# Design review: a minibinder against a cobalt-zinc-cadmium efflux outer membrane protein

The target is an outer membrane protein of a betaproteobacterial cobalt-zinc-cadmium efflux system, possibly just one domain of it: MNKALDEQIATDLWLKTELVQAYEALSAVQNEIGVLRNEILPAARSAFEVTNKGYELGRFSFLEVLDAQRTLFQNQILHVRALANYQRLINEIERLIGRPLNRVLNQRTTNSSVVKDYEE

The starting design is a 68-residue helical minibinder: MEDFIKEMEEIIAEIKETNNPEIKKEFIKIAKSYLKMYIKKFGGSDDKEVLLKFLEFFFILDDLLEEI

In silico complex, binder last:
Amino acid sequence: MNKALDEQIATDLWLKTELVQAYEALSAVQNEIGVLRNEILPAARSAFEVTNKGYELGRFSFLEVLDAQRTLFQNQILHVRALANYQRLINEIERLIGRPLNRVLNQRTTNSSVVKDYEE
Amino acid sequence: MEDFIKEMEEIIAEIKETNNPEIKKEFIKIAKSYLKMYIKKFGGSDDKEVLLKFLEFFFILDDLLEEI
Repeated sequence: MNKALDEQIATDLWLKTELVQAYEALSAVQNEIGVLRNEILPAARSAFEVTNKGYELGRFSFLEVLDAQRTLFQNQILHVRALANYQRLINEIERLIGRPLNRVLNQRTTNSSVVKDYEE
Repeated sequence: MEDFIKEMEEIIAEIKETNNPEIKKEFIKIAKSYLKMYIKKFGGSDDKEVLLKFLEFFFILDDLLEEI
């Protein structure tokens, strides 16, 4: 009897520890998504636009435009990777608790404006 | 140029390894947009081998999208 109770307590503690770790990772990824969406991507788009305009006016080289475009692309990829990591962590939490969290990825983390933003 | 080709090959490999269809579609959209802008900037190039390479990337991305 005491051994079965001790094993249940250890299993519950293990599960709580795993959930806390997954939640902390989820919170970190959510913050990363926010920083990319609200700070990094707008800045990278603005830098590309300024550099491209300066190229048209003869003030910047074509290589500088390509560098700015590459930076924008790389940050767009980081944003999608963060969204994928968010979904992976949600799936992990759902596995640990044995049921869905009733979340819709398209409503929070797969912002369709990502596509619009990198075409500008 | 060589950096762009490497970047396209790397993202195509990542797309092939991606199982979530919505994430896969987003990677494809980003890759196609990057390719489209690069073609727009180099579309007046006399180097037909470069343009053919870019077109090959575009067909690969379209095939991957259709598999979703």

The site is a helical surface, largely nonpolar along target F48, F62, L66, F73, I77, V80 and L83, with polar N52, Q69, Q74 and Q76 and positively charged R70 and R81 among them. The binder meets it with helices 1 and 2.

Every structure and binding change here is a computational prediction, not an observation. Each round modifies the reference, the best design up to that point. Substitutions are always in the binder.

## 1. E7K + E14D

In helix 1, E7 forms a salt bridge with target R70 and a hydrogen bond with Q74, while E14 pairs with target R81. Once E7K + E14D is made, the predicted interaction is undermined. The variant cannot be placed reliably, so its contacts are unknown. Lysine probably repels R70, and aspartate may be too short for R81.

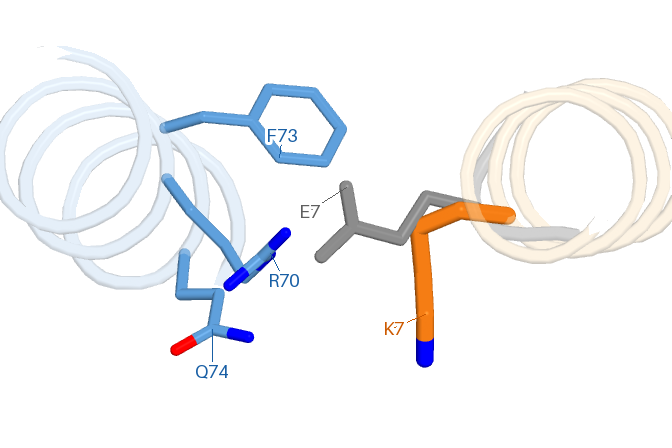
E7K overlaid on the earlier design's pose, with the old side chain gray, the new one orange and target R70, F73 and Q74 blue. Throughout, dashed lines are the polar contacts of just the one model drawn; the text goes by what most predictions agree on, which may be fewer bonds.

## 2. D3N + K29P

D3 in helix 1 grazes target R70, and K29 in helix 2 grazes target Y118. These substitutions make for a worse predicted binder, with no dependable pose. Such marginal contacts explain little, but proline may distort helix 2, and asparagine removes a negative charge near R70.

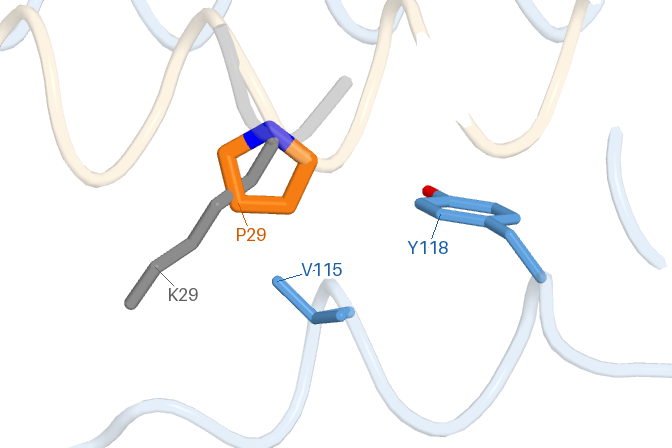
K29P with target V115 and Y118.

## 3. E7K + K29Y

E7 is the partner of target R70 and Q74, while K29 only brushes target Y118. Predicted affinity is diminished versus the reference, and the binding mode is uncertain. The charge reversal shared with round 1 is the natural suspect, though tyrosine could contribute.

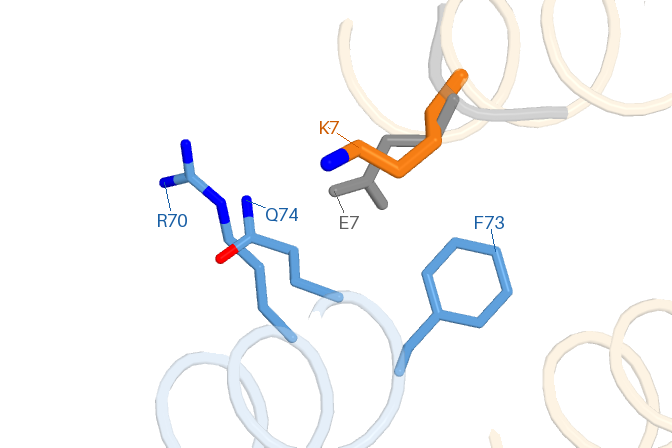
E7K with target R70, F73 and Q74.

## 4. E14L + I23A

E14 pairs with target R81, and I23 in helix 2 rests against target L83 and A84. All told, the variant is predicted to bind more weakly. No clear pose emerges. Leucine cannot form the salt bridge and alanine covers less nonpolar surface, so both may loosen this end of the interface.

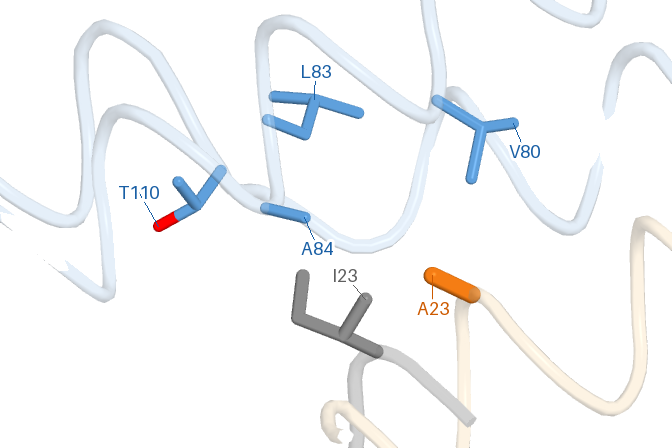
I23A with target V80, L83, A84 and T110.

## 5. E14S + M37K

E14 offsets the charge of target R81, and M37 in helix 2 lies against target F48. This variant is expected to bind less tightly than the reference, and its placement is unresolved. Serine gives up the ion pair, while lysine brings a charge to a nonpolar contact; either could be costly.

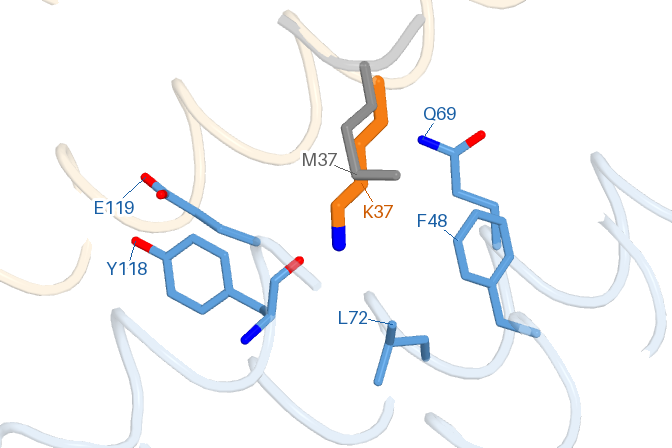
M37K overlaid on the earlier design's pose, with target F48, Q69, L72, Y118 and E119.

## 6. Y34I + K41Y

In helix 2, Y34 contacts target Q69 and F73, and K41 hydrogen-bonds to target N52 while leaning on F62. With both replaced, the modelled interaction weakens and no trustworthy pose remains. Isoleucine probably cannot reproduce the broad contact of a ring, and tyrosine may fit poorly where a flexible chain lay.

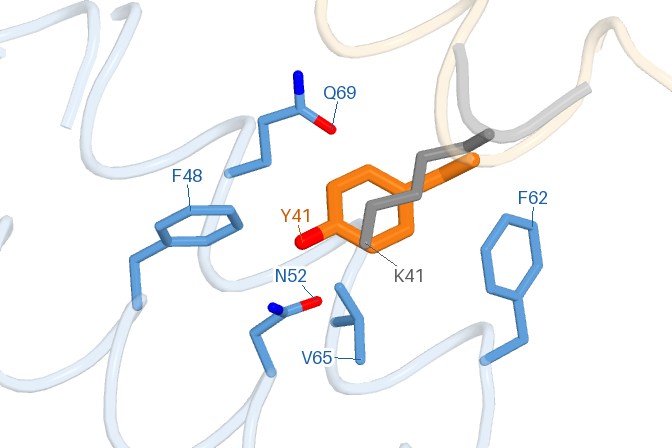
K41Y overlaid on the earlier design's pose, with target F48, N52, F62, V65 and Q69.

## 7. E22S + F27T

E22 has no lasting contact with the target, whereas F27 in helix 2 covers target I77, V80 and R81. The pair makes for a worse predicted binder that does not dock convincingly. Trading a large hydrophobic ring for a small polar side chain is the likelier cause.

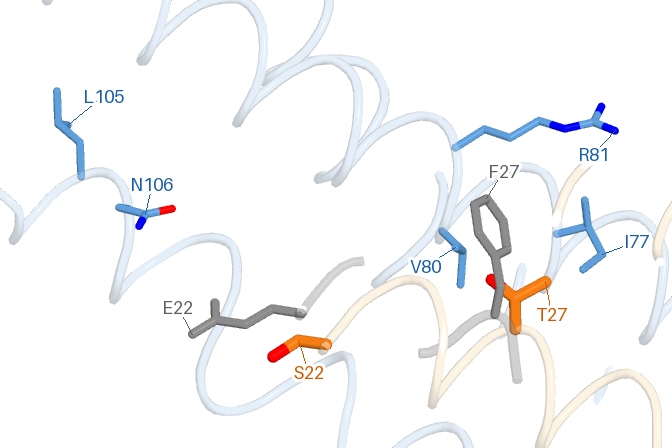
F27T and E22S with target I77, V80, R81, L105 and N106.

## 8. M8L + I30V

M8 in helix 1 makes no consistent target contact, while I30 sits mid-interface against target F73, Q76, I77, V80 and Y118. Predicted affinity is greatly improved, and this variant becomes the reference.

V30 keeps F73, Q76 and I77 but lets go of V80 and Y118. L8 reaches F73, and binder F4 now lies against R70 and F73. Binder E14 draws against R81, while E7 loses its close packing with R70. The smaller valine may let the helices settle around F73, or leucine may improve helix 1's fit; their effects cannot be separated.

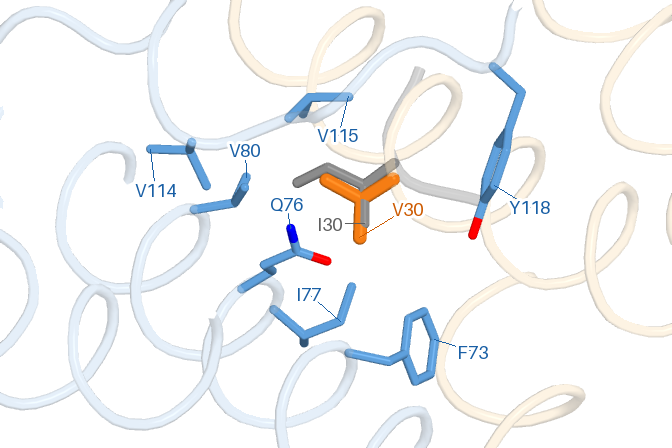
I30V with target F73, Q76, I77, V80, V114, V115 and Y118.

## 9. A31K + Y34T

A31 in helix 2 just reaches target F73. Y34 lies against target Q69, R70 and F73, with a backbone hydrogen bond to Q69. All told, the variant is predicted to bind far more weakly, without a reliable pose. Threonine probably leaves a gap where the ring was, and lysine may crowd the space beside F73.

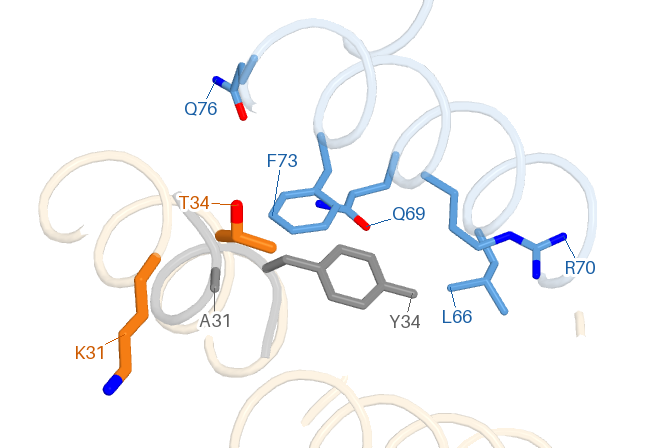
Y34T and A31K with target L66, Q69, R70, F73 and Q76.

## 10. E14P + A31F

E14 lies along target R81 in a salt bridge, and A31 sits at the edge of target F73. This variant is expected to bind much less tightly than the reference, and its contacts cannot be established. Proline removes the charge and may disrupt helix 1, while phenylalanine may be too bulky for position 31.

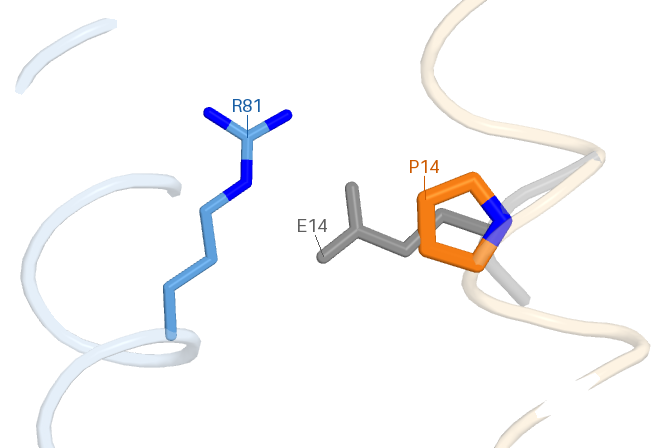
E14P overlaid on the earlier design's pose, with target R81.

## 11. D3E + Y38L

D3 now has no persistent target contact, and Y38 in helix 2 rests on target L66. Once D3E + Y38L is made, the predicted interaction is strengthened, and both substitutions are carried forward.

E3 reaches R70, while L38 only skims L66 and Q69. Binder E7 gains F73 and K41 gains V65, but F4 and L8 ease away from F73, and E14 keeps its salt bridge to R81 with less packing. The longer acid plausibly suits R70, though the leucine could also help by letting its neighbors settle.

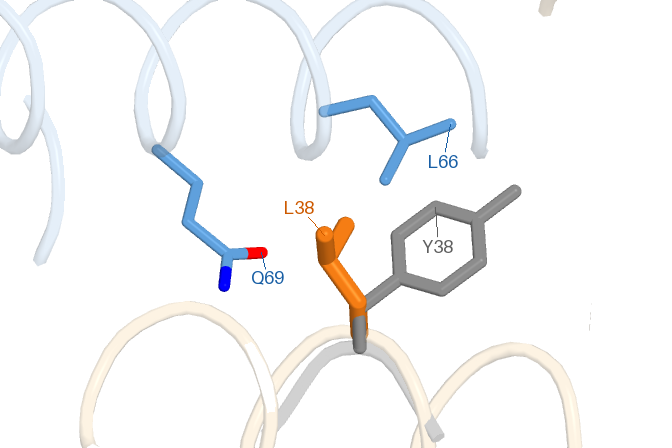
Y38L with target L66 and Q69.

## 12. L8K + E14R

L8 is in slight contact with target F73, and E14 pairs with target R81. The substitutions make for a far worse predicted binder, with no credible pose. Arginine facing arginine is probably repulsive, and lysine may be unwelcome at nonpolar position 8.

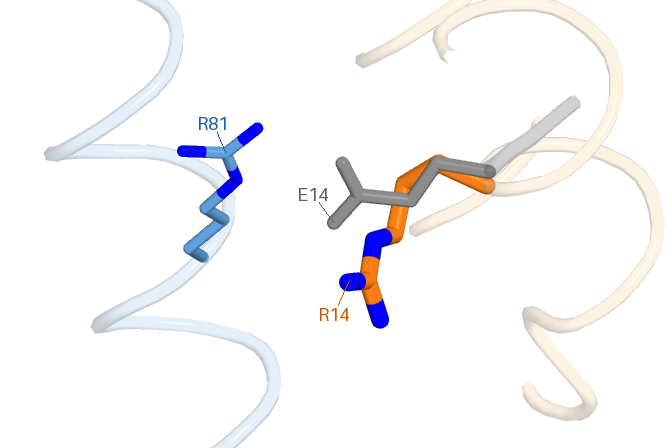
E14R overlaid on the earlier design's pose, with target R81.

## 13. F4H + Y34G

F4 in helix 1 covers target L66 and R70, and Y34 spans target Q69, R70 and F73. Predicted affinity falls steeply, and the pose is undetermined. Glycine removes the ring and tends to destabilize helices, while histidine offers a smaller, more polar surface than phenylalanine.

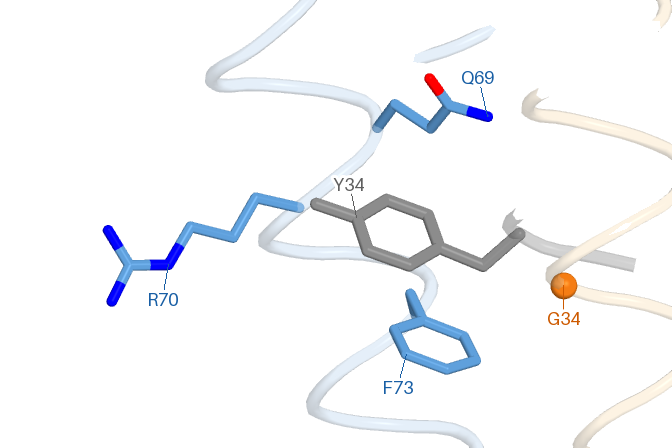
Y34G with target Q69, R70 and F73.

## 14. F4Y + F59K

F4 lies against target L66 and R70, while F59 in helix 3 has no regular target contact. All told, the variant is predicted to bind more strongly, and it becomes the reference.

Y4 touches the same residues and K59 stays off the target, so the contacts do not explain the gain. A hydroxyl may suit the polar surroundings of R70, or lysine may benefit the binder's own fold.

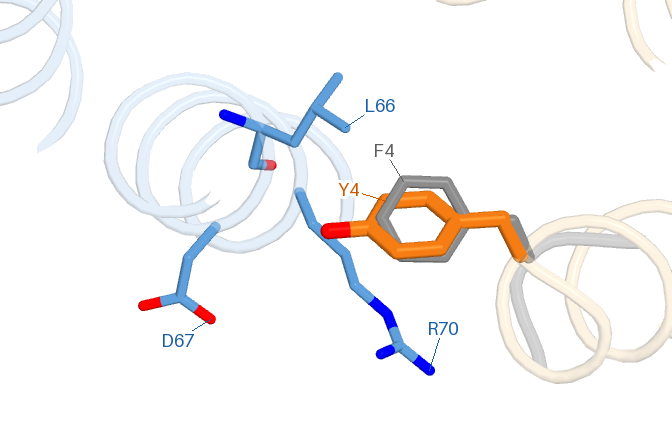
F4Y with target L66, D67 and R70.

## 15. Y34W + K41L

Y34 contacts target Q69, R70 and F73. K41 hydrogen-bonds to target N52 and lies along F62 and V65. This variant is expected to bind less tightly than the reference.

Both new side chains keep the packing partners and add L66, but the N52 hydrogen bond is gone and binder I11 loses F73. The larger ring may nudge the helices out of their fit, or the lost bond may matter.

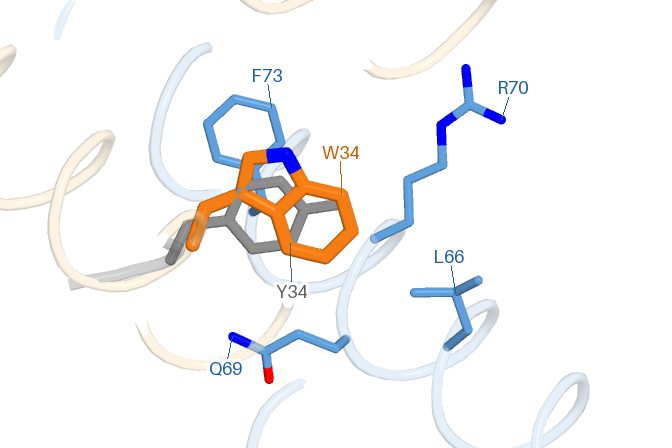
Y34W with target L66, Q69, R70 and F73.

## 16. E7K + K29R

E7 pairs with target R70, hydrogen-bonds to Q74 and touches F73, while K29 has no stable target contact. With these substitutions, the modelled interaction is severely undermined.

K7 loses both polar bonds and only grazes F73 and Q74. R29 stays clear of the target, and binder K41 picks up L66. Since K29R is conservative, the charge reversal beside R70 is the likely cause, consistent with rounds 1 and 3.

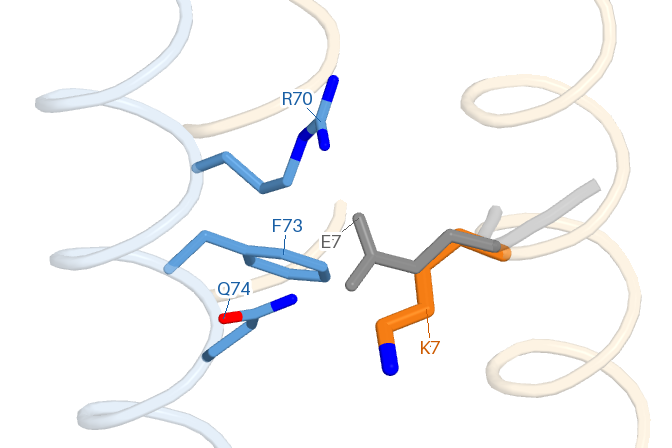
E7K with target R70, F73 and Q74.

## 17. E7D + K41L

E7 engages target R70, F73 and Q74, and K41 engages target N52, F62 and V65. The pair leaves predicted binding essentially unchanged, and the reference stays.

D7 keeps the salt bridge and F73 but loses the Q74 hydrogen bond. L41 again exchanges N52 for L66. Unless the effects cancel, charge matters more than length at position 7, and the N52 bond is dispensable. That points toward Y34W as the problem in round 15.

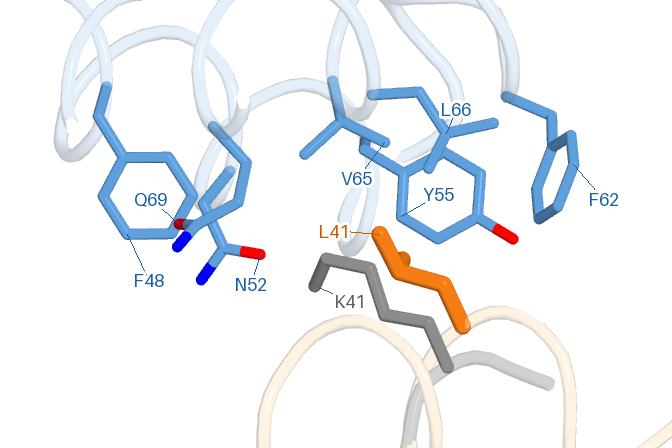
K41L with target F48, N52, Y55, F62, V65, L66 and Q69.

## 18. I11V + S45A

I11 in helix 1 touches target F73 and I77, while S45 lies in a loop without sustained target contact. Predicted affinity is about level with the reference, which is kept. V11 holds F73 but loses I77, and A45 remains uninvolved. Binder F27 and V30 also cover I77, which may make the loss tolerable.

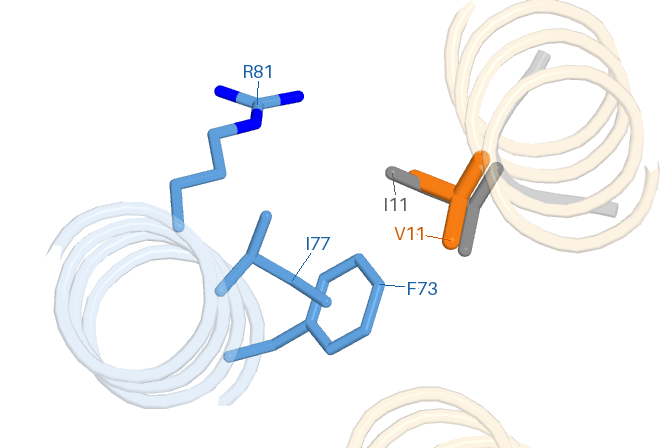
I11V with target F73, I77 and R81.

## The resulting design

The best design comes from round 14 and carries D3E + F4Y + M8L + I30V + Y38L + F59K. It is predicted to bind far better than the start, with a confidently modelled interface.

Its sequence is: MEEYIKELEEIIAEIKETNNPEIKKEFIKVAKSYLKMLIKKFGGSDDKEVLLKFLEFFKILDDLLEEI

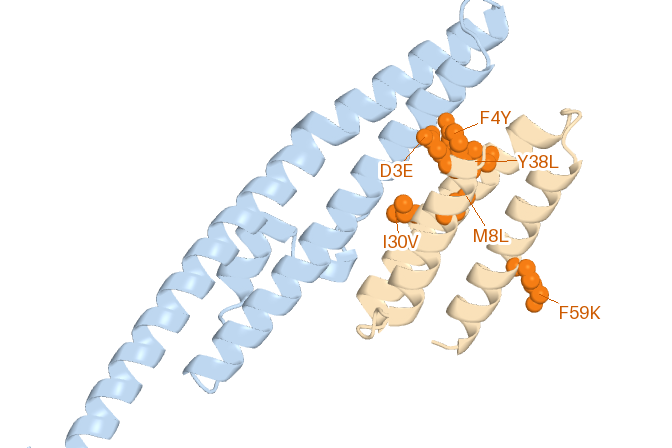
The final complex, with the target pale blue, the binder pale orange and side chains that differ from the start as orange spheres.

## What this target wants

Substitutions were always paired, so preferences at single positions are inferences.

The predictions favor acids facing the target's arginines: binder E3 and E7 at R70, and E14 at R81. Aspartate appears acceptable at position 7, whereas every variant replacing E14 fares worse, including the one with aspartate.

They also favor a close nonpolar fit along target F73, I77 and V80, supplied by binder I11, F27, V30 and Y34. Valine at 30 with leucine at 8 gives the largest predicted gain, and no replacement tried for Y34, smaller or larger, does as well. Toward the ends, binder I23 covers target L83 and A84, Y4 covers L66 and R70, M37 meets F48, and F42 meets F62 and L66. Positions 11 and 41 appear to tolerate valine and leucine, respectively.

The predictions argue against positive charge at 7 or 14, proline within the interface helices, large side chains at 31, lysine at 8 or 37, and shrinking I23, F27 or Y34. Extra contacts alone are a poor guide to predicted affinity here.